# Minibinder edits against a Parcubacteria ribose-5-phosphate isomerase

The target is ribose-5-phosphate isomerase from the unclassified Parcubacteria group.

Target sequence: MMLFIGADHRGLLLKEEIKQFLTRKHVAFEDCGAHSLDLQDDFTDYAVAVARKVSESPADHRGIVMCGSGVGVDIVANRFPEVRCALSWEVAIVKQSREHEDINMVAIPAEHIAGSEAIAVVEAFLHTPFSKKEKYIRRIGEINELSQSK

Starting binder sequence: QVRFKLSEAERDRLREIVGNDPDLINLLAGFFEETALPPDITLQQFARHFQDYAQEVLARDPSLRERLEAAPPANYVRLIRAMHEIFQERARQ

Modelled complex:
């Protein structure tokens, strides 16, 4: 598994907190930006960078994206056919999204979550397996069919 | 809602992080004077308010914006945490 993380200025503080946690736990990751405060940056640049990395190996790569509400990075991520991104601030929703939707990205609303809660969301995202039940595999296939151009 | 003027001791605490840049210190001090915040504001909400204030004030001062933004992310994290701590100390008074 390879992990990619990105955030605009609204998520920069939270991203650095998550990186400190991942480093303490010896979890390898790639920081796709922002690499400094840029008060005029656009969340799209970072969501695209992470979504492209996840798309290179959607079964093995994982992405964490952050902006103020999380909505923008979630929308951008889900424009990528290989990406299944969940917007979440609750562990239970992340666990279910991993188990049922095999999500490979999570969007975190930096302005609406405490750092400790975001870390719990990240742990659930990284450690909850896909259930691999037939009904969920079939439904993911239906989602994938929508992304194919006709 | 809480706002206040920074003391010289509080300004010195911030100088330890951002250096002896009078204009940058005045930006930080102005945030506390001009932005009324709830006493129980979280770190992340505090950071958002600071960014909104900084965006507005620095729209006409690109040199100062560049100096704020040039700091490594670890220094930005230290700055926001220190400012939030100052706020929390004052909100408890």
């Amino acid at each position: 598994m390879m992990l990619f993380i990105g955030a605009d200025h609204r998520g920069l503080l939270l991203k650095e907190e998550i990186k400190q946690f991942l480093t303490r736990k010896h979890v390898a990751f790639e920081d796709c930006g922002a690499h400094s405060l840029d008060l005029q940056d656009d969340f799209t640049d970072y969501a695209v960078a992470v979504a492209r990395k996840v798309s290179e190996s959607p079964a093995d790569h994982r992405g964490i994206v952050m902006c103020g509400s999380g909505v923008g990075v979630d929308i951008v991520a889900n424009r990528f056919p290989e990406v299944r991104c969940a917007l979440s601030w609750e562990v239970a929703i992340v666990k279910q999204s991993r188990e049922h939707e095999d999500i490979n990205m999570v969007a975190i609303p930096a302005e609406h979550i405490a750092g400790s809660e975001a870390i719990a969301v990240v742990e659930a995202f990284l450690h909850t397996p896909f259930s691999k039940k037939e009904k969920y595999i079939r439904r993911i296939g239906e989602i994938n069919e929508l992304s194919q151009s006709k | 809602q809480v706002r206040f003027k920074l003391s010289e001791a509080e300004r010195d605490r911030l100088r330890e992080i951002v250096g002896n840049d009078p204009d940058l210190i005045n930006l930080l001090a102005g945030f506390f004077e001009e932005t009324a915040l709830p006493p129980d504001i979280t770190l992340q909400q505090f950071a958002r308010h600071f960014q909104d204030y900084a965006q507005e004030v620095l729209a006409r001062d690109p040199s100062l914006r560049e100096r704020l933004e040039a700091a490594p992310p670890a220094n930005y994290v230290r700055l926001i945490r220190a400012m939030h701590e100052i706020f929390q100390e004052r909100a408890r008074q």

All structures and binding effects described here are predicted by computation, and none is measured.

## Trial 1: L43Y, A47I and Q51E

In binder helix 3, Leu43 rests against target Leu13, Ala47 grazes it, and Gln51 hydrogen-bonds to target Arg10 and the His9 backbone. Changing them to tyrosine, isoleucine and glutamate gives a large predicted loss. The variant cannot be placed reliably on the target, so crowding around Leu13 is only a guess at the cause. The starting design remains the parent sequence, on which the next edits are made.

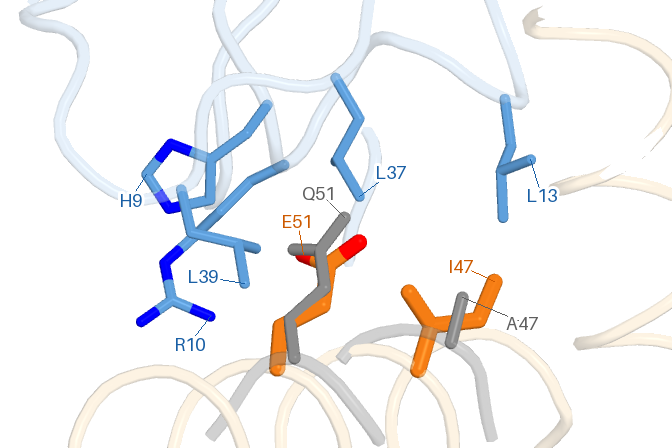
Q51E and A47I near target His9, Arg10, Leu13 and Leu39, with old side chains gray, new ones orange and target residues blue. Only one of the repeated predictions is pictured each time, with dashes for its possible hydrogen bonds; the text goes by what most predictions agree on, which may be fewer bonds.

## Trial 2: R48A, P72S and I80M

Binder Arg48 forms a salt bridge with target Glu111, loop residue Pro72 has no lasting contact, and Ile80 in helix 5 just reaches target Leu13. The three edits together are predicted to be beneficial and enter the parent sequence. Ala48 still touches Glu111 and keeps a backbone hydrogen bond to target Arg10, so the salt bridge appears dispensable. Ser72 makes no contact, while flexible Met80 settles against Leu13, plausibly improving hydrophobic packing.

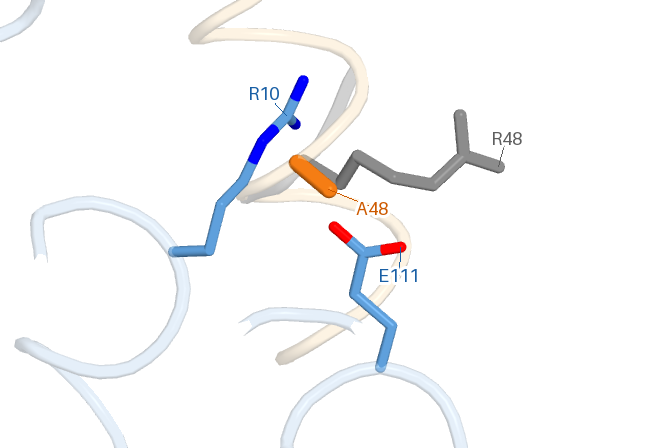
R48A beside target Arg10 and Glu111.

## Trial 3: R65I, L68E and E69A

In binder helix 4, Arg65 brushes target Gln40, Leu68 lies against target Leu37, and Glu69 touches Leu37 and Asp38 while hydrogen-bonding to the Leu39 backbone. The variant is a poorer predicted binder and is dropped. None of the replacements holds a contact. Glutamate is probably a poor partner for Leu37, and alanine too short to reach this target loop.

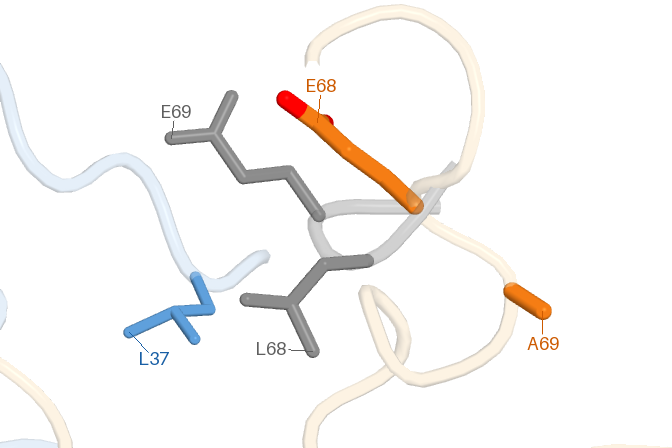
E69A and L68E near target Leu37, with the old binder laid onto the new pose.

## Trial 4: D52K, L68V and R81A

Binder Asp52 and Arg81 form salt bridges with target Arg10 and Glu17, respectively, and Leu68 covers target Leu37. Replacing all three is predicted to be deleterious, so the parent sequence stands. Both bridges vanish, and the shorter Val68 scarcely reaches Leu37. Lys52 also puts a positive charge where Arg10 had an acidic partner, a likely further cost.

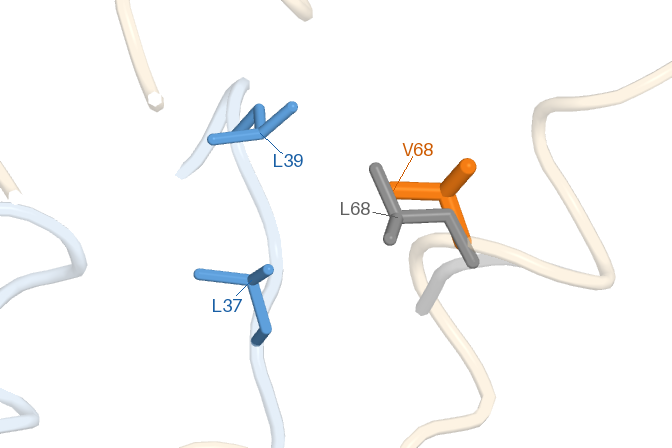
L68V near target Leu37 and Leu39.

## Trial 5: A48E, Q51V and P73Q

Binder Ala48 adjoins target Glu111, Gln51 contacts target His9 and Leu39, and Pro73 in helix 5 leans on target Glu16. A large predicted loss follows these edits, and none is kept. Glu48 brings its negative charge close to Glu111, Val51 retains only nonbonding contact with His9, and Gln73 merely skims target His35 and Ser36. Repulsion and looser packing may both contribute.

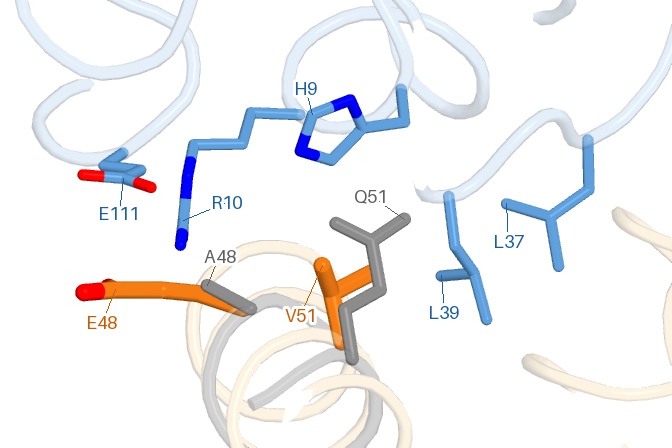
Q51V and A48E with target His9, Arg10, Leu39 and Glu111.

## Trial 6: A48R, P73G and Q88R

Arginine returns in place of binder Ala48, next to target Glu111. Pro73, against target Glu16, becomes glycine, and Gln88, outside the interface, becomes arginine. The set is predicted to be damaging and is discarded. Arg48 touches Glu111 without recovering the salt bridge, and Arg88 contacts nothing. Gly73 leaves Glu16 uncovered, suggesting that the bulk or rigidity of the proline ring matters.

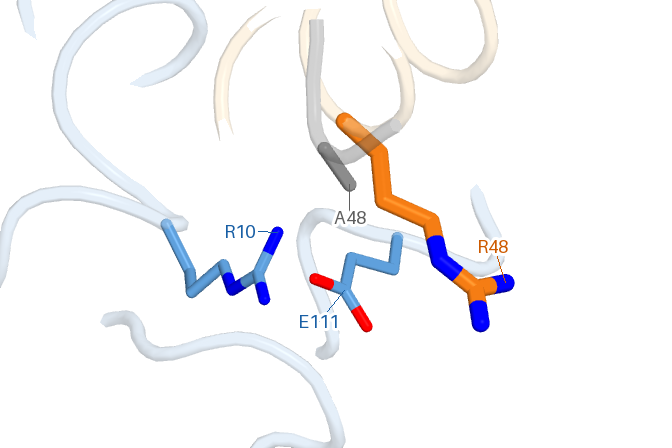
A48R beside target Arg10 and Glu111.

## Trial 7: Q51L, Q55E and A71L

Binder Gln51 and Gln55 hydrogen-bond to the backbone of target His9 and Leu39, respectively, while loop residue Ala71 has no regular partner. These edits yield a predicted gain and join the parent sequence. Leu51 lies against target His9 and Arg10, and Glu55 hydrogen-bonds to His9, forms a salt bridge with Arg10 and still touches Leu39. Leu71 makes no contact. Nonpolar cover and a second acid around Arg10 probably outweigh the lost backbone bonds.

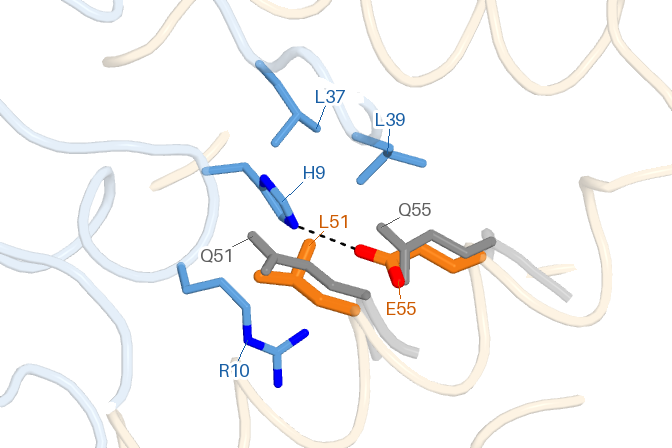
Q51L and Q55E with target His9, Arg10 and Leu39.

## Trial 8: D52P, E69Y and R81N

Binder Asp52 pairs with target Arg10, Glu69 lies along target Leu37 to Leu39, and Arg81 pairs with target Glu17. The edited design is a poorer predicted binder, leaving the parent sequence unchanged. Tyr69 preserves the loop contacts, but Pro52 and Asn81 lose their partners. Binder Glu55 also releases target His9 and Arg10, perhaps because proline distorts helix 3.

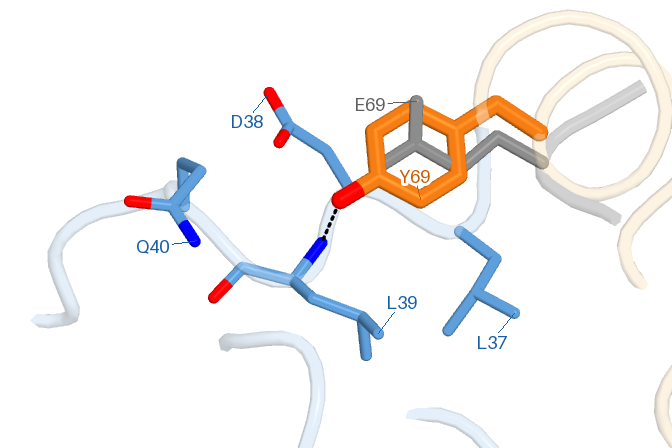
E69Y along target Leu37, Asp38, Leu39 and Gln40.

## Trial 9: A47F, L68W and R81Y

Aromatic residues replace binder Ala47, which grazes target Leu13, Leu68, which covers target Leu37, and Arg81, the partner of target Glu17. The result is a predicted loss, and the set is not retained. Phe47 meets Leu13, Trp68 spans target Leu37 and Leu39 and bonds to the Leu37 backbone, and Tyr81 hydrogen-bonds to Glu17. These apparently favorable contacts do not explain the outcome.

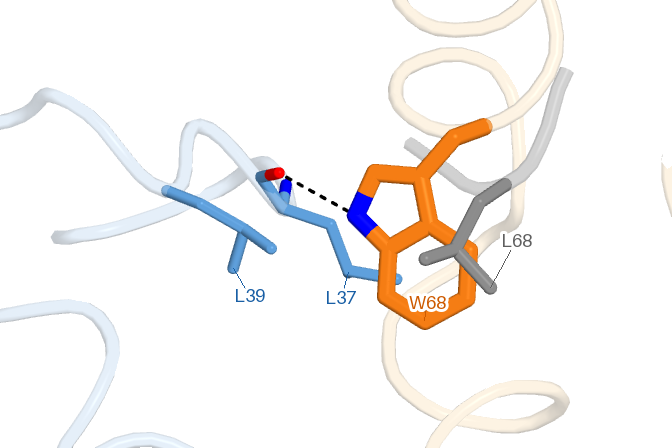
L68W near target Leu37 and Leu39.

## Trial 10: Q45K and R81Y

Binder Gln45, in helix 3, only brushes target Glu111, while Arg81 holds its salt bridge to target Glu17. This pair of edits is predicted to be advantageous and is carried forward. Lys45 hydrogen-bonds to target His112 and the Glu111 backbone. Tyr81 hydrogen-bonds to Glu17 and lies against both it and target Leu13, suiting a mixed polar and hydrophobic patch. Since R81Y also appears in trial 9, that loss probably reflects the accompanying edits or the absence of Lys45.

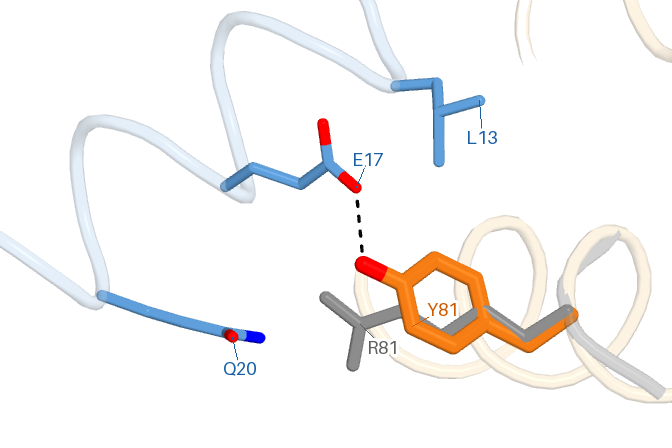
R81Y with target Leu13, Glu17 and Gln20.

## Trial 11: K45Q, A48R and Y81R

Three binder positions revert: Lys45, bonded to target Glu111 and His112; Ala48, whose backbone bonds to target Arg10; and Tyr81, against target Leu13 and Glu17. The reversion is predicted to be deleterious and is set aside. Gln45 loses hold of the target and Arg48 lacks the backbone bond. Arg81 regains the Glu17 salt bridge but misses Leu13, so restored charge pairing seems insufficient compensation.

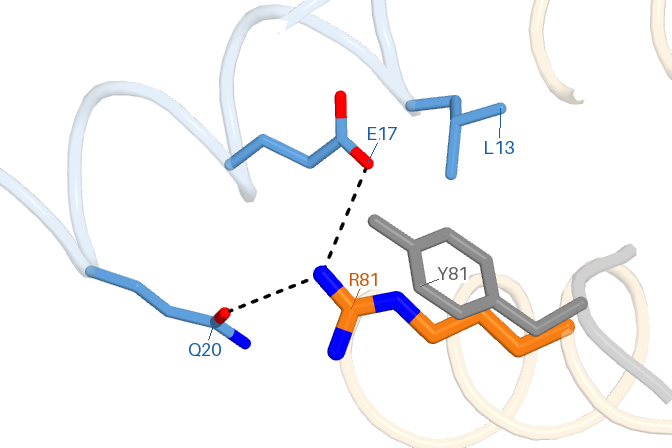
Y81R with target Leu13, Glu17 and Gln20.

## Trial 12: K45Y, A54L and Y81K

Binder Lys45 bonds to target Glu111 and His112, Ala54 in helix 3 just reaches target Leu39, and Tyr81 spans target Leu13 and Glu17. With these replaced, the design is a poorer predicted binder, and the parent sequence is kept. Leu54 fits against Leu39, but Tyr45 and Lys81 only skim Glu111 and Glu17. The lost hydrogen bonds and Leu13 contact probably outweigh the added packing.

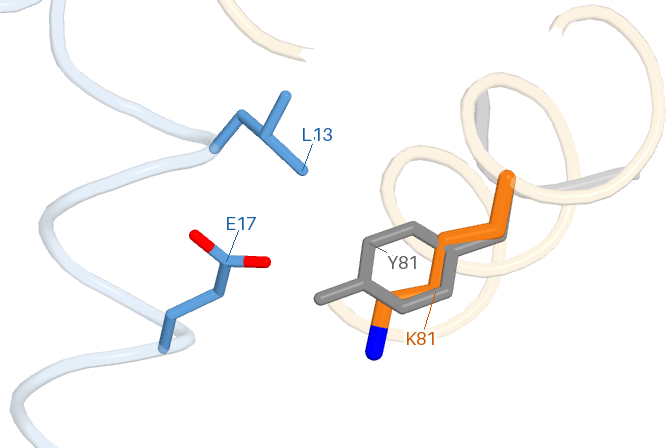
Y81K near target Leu13 and Glu17.

## Trial 13: P73G and Y81R

In binder helix 5, Pro73 nestles against target Glu16, His35 and Ser36, and Tyr81 against target Leu13 and Glu17. The two edits are predicted to be highly damaging and are rejected. Gly73 makes a backbone hydrogen bond with His35, and Arg81 bonds to Glu17 and target Gln20. However, both positions lose their packing, and binder Met80 leaves Leu13. This helix appears to depend on close fit more than on extra polar bonds.

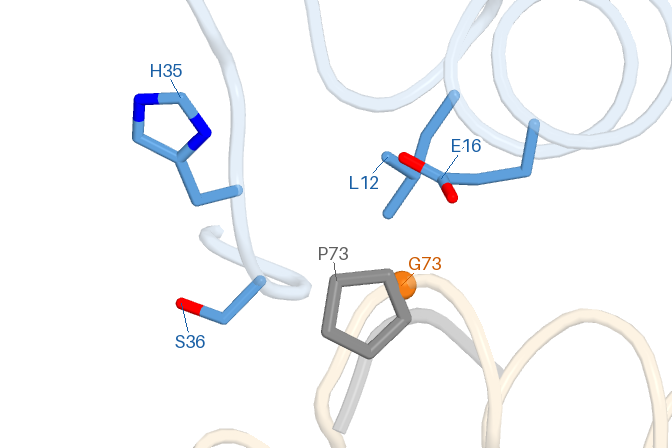
P73G with target Leu12, Glu16, His35 and Ser36.

## Trial 14: R65Y and E69S

Binder Arg65 touches target Leu39 and hydrogen-bonds to target Gln40, while Glu69 lies along Leu37 and Asp38 and bonds to the Leu39 backbone. A predicted loss results, so neither edit is adopted. Tyr65 bonds to Asp38 and rests on Gln40, and Ser69 bonds to the Leu37 backbone. Binder Leu68 loses Leu37, however, and serine is probably too short to cover this loop.

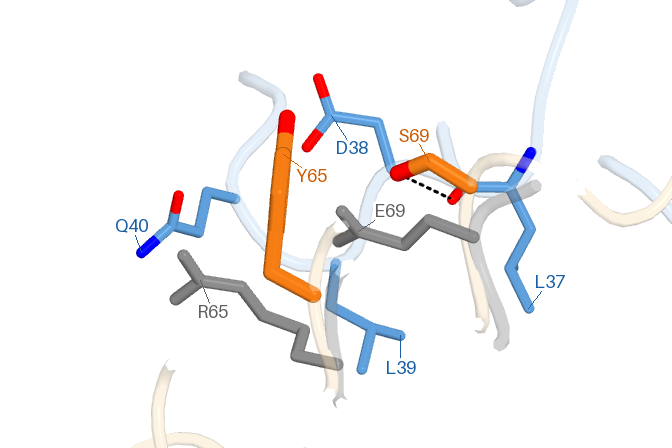
E69S and R65Y along target Leu37, Asp38, Leu39 and Gln40.

## Trial 15: L68F and E69Q

Binder Leu68 covers target Leu37, and Glu69 bonds to the target Leu39 backbone despite lying near the like-charged Asp38. The edits are predicted to be neutral, and the parent sequence stays. Phe68 reaches both leucines, while Gln69 keeps the backbone bond without the charge. Unless the two effects cancel, repulsion from Asp38 seems to cost little.

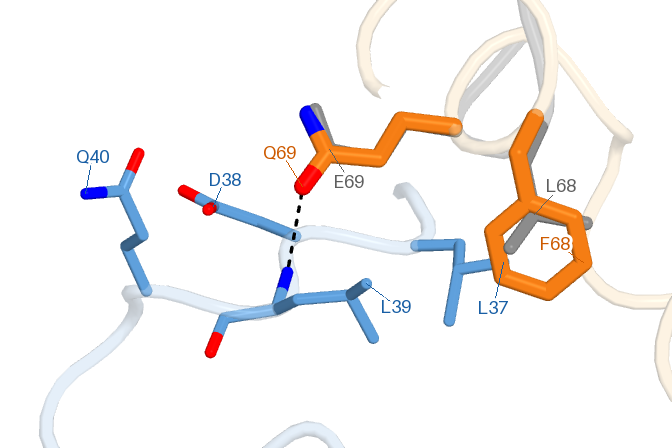
E69Q and L68F along target Leu37, Asp38, Leu39 and Gln40.

## Trial 16: Q44N and Y76P

Binder Gln44 in helix 3 lies against target Glu111, Ile113 and Ala114, and Tyr76 in helix 5 covers target Leu12, Leu13 and Leu37. The variant is a much poorer predicted binder and is discarded. Asn44 bonds to the backbone of Glu111 and Ile113, but Pro76 only grazes Leu37, and binder Pro73 and Met80 lose contacts too. Removing the aromatic ring and placing proline within the helix is the likely cause.

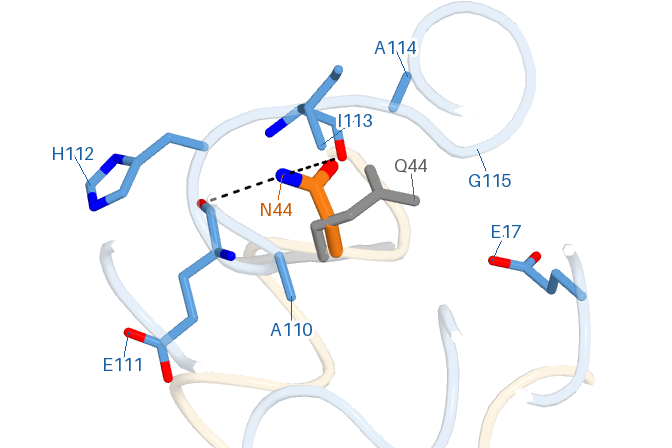
Q44N with target Glu111, His112, Ile113 and Ala114.

## The resulting design

The best design, from trial 10, carries Q45K, R48A, Q51L, Q55E, A71L, P72S, I80M and R81Y. It is a much better predicted binder than the starting design, and its interface is modelled with confidence.

Final binder sequence: QVRFKLSEAERDRLREIVGNDPDLINLLAGFFEETALPPDITLQKFAAHFLDYAEEVLARDPSLRERLEALSPANYVRLMYAMHEIFQERARQ

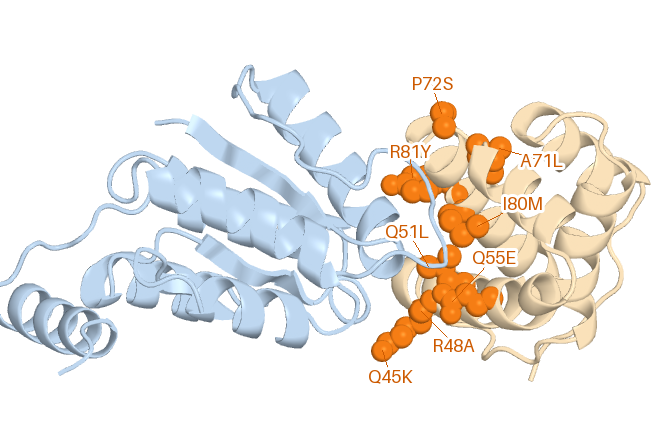
The final complex, with the target pale blue, the binder pale orange and side chains that differ from the start as orange spheres.

## What the target asks of a binder

Because every trial combines edits, preferences at single positions are inferences. The predictions favor hydrophobic cover of target Leu13 by binder Leu43, Tyr76, Val77, Met80 and Tyr81, with Tyr81 also bonding to target Glu17 and Pro73 fitting against target Glu16. Around target His9 and Arg10, they favor leucine at binder position 51 and acids at 52 and 55. Near target Glu111 and His112, they favor Gln44, a hydrogen-bonding Lys45 and a small Ala48. The target loop from Leu37 to Gln40 suits Arg65, leucine or phenylalanine at 68, and a long hydrogen-bond partner such as glutamate or glutamine at 69.

The predictions argue against an acid at binder position 48, a base at 52, new prolines at 52 or 76, and the removal of Pro73. They also disfavor trading close packing for isolated polar bonds, or assuming that a bulkier side chain helps simply because it touches more of the target.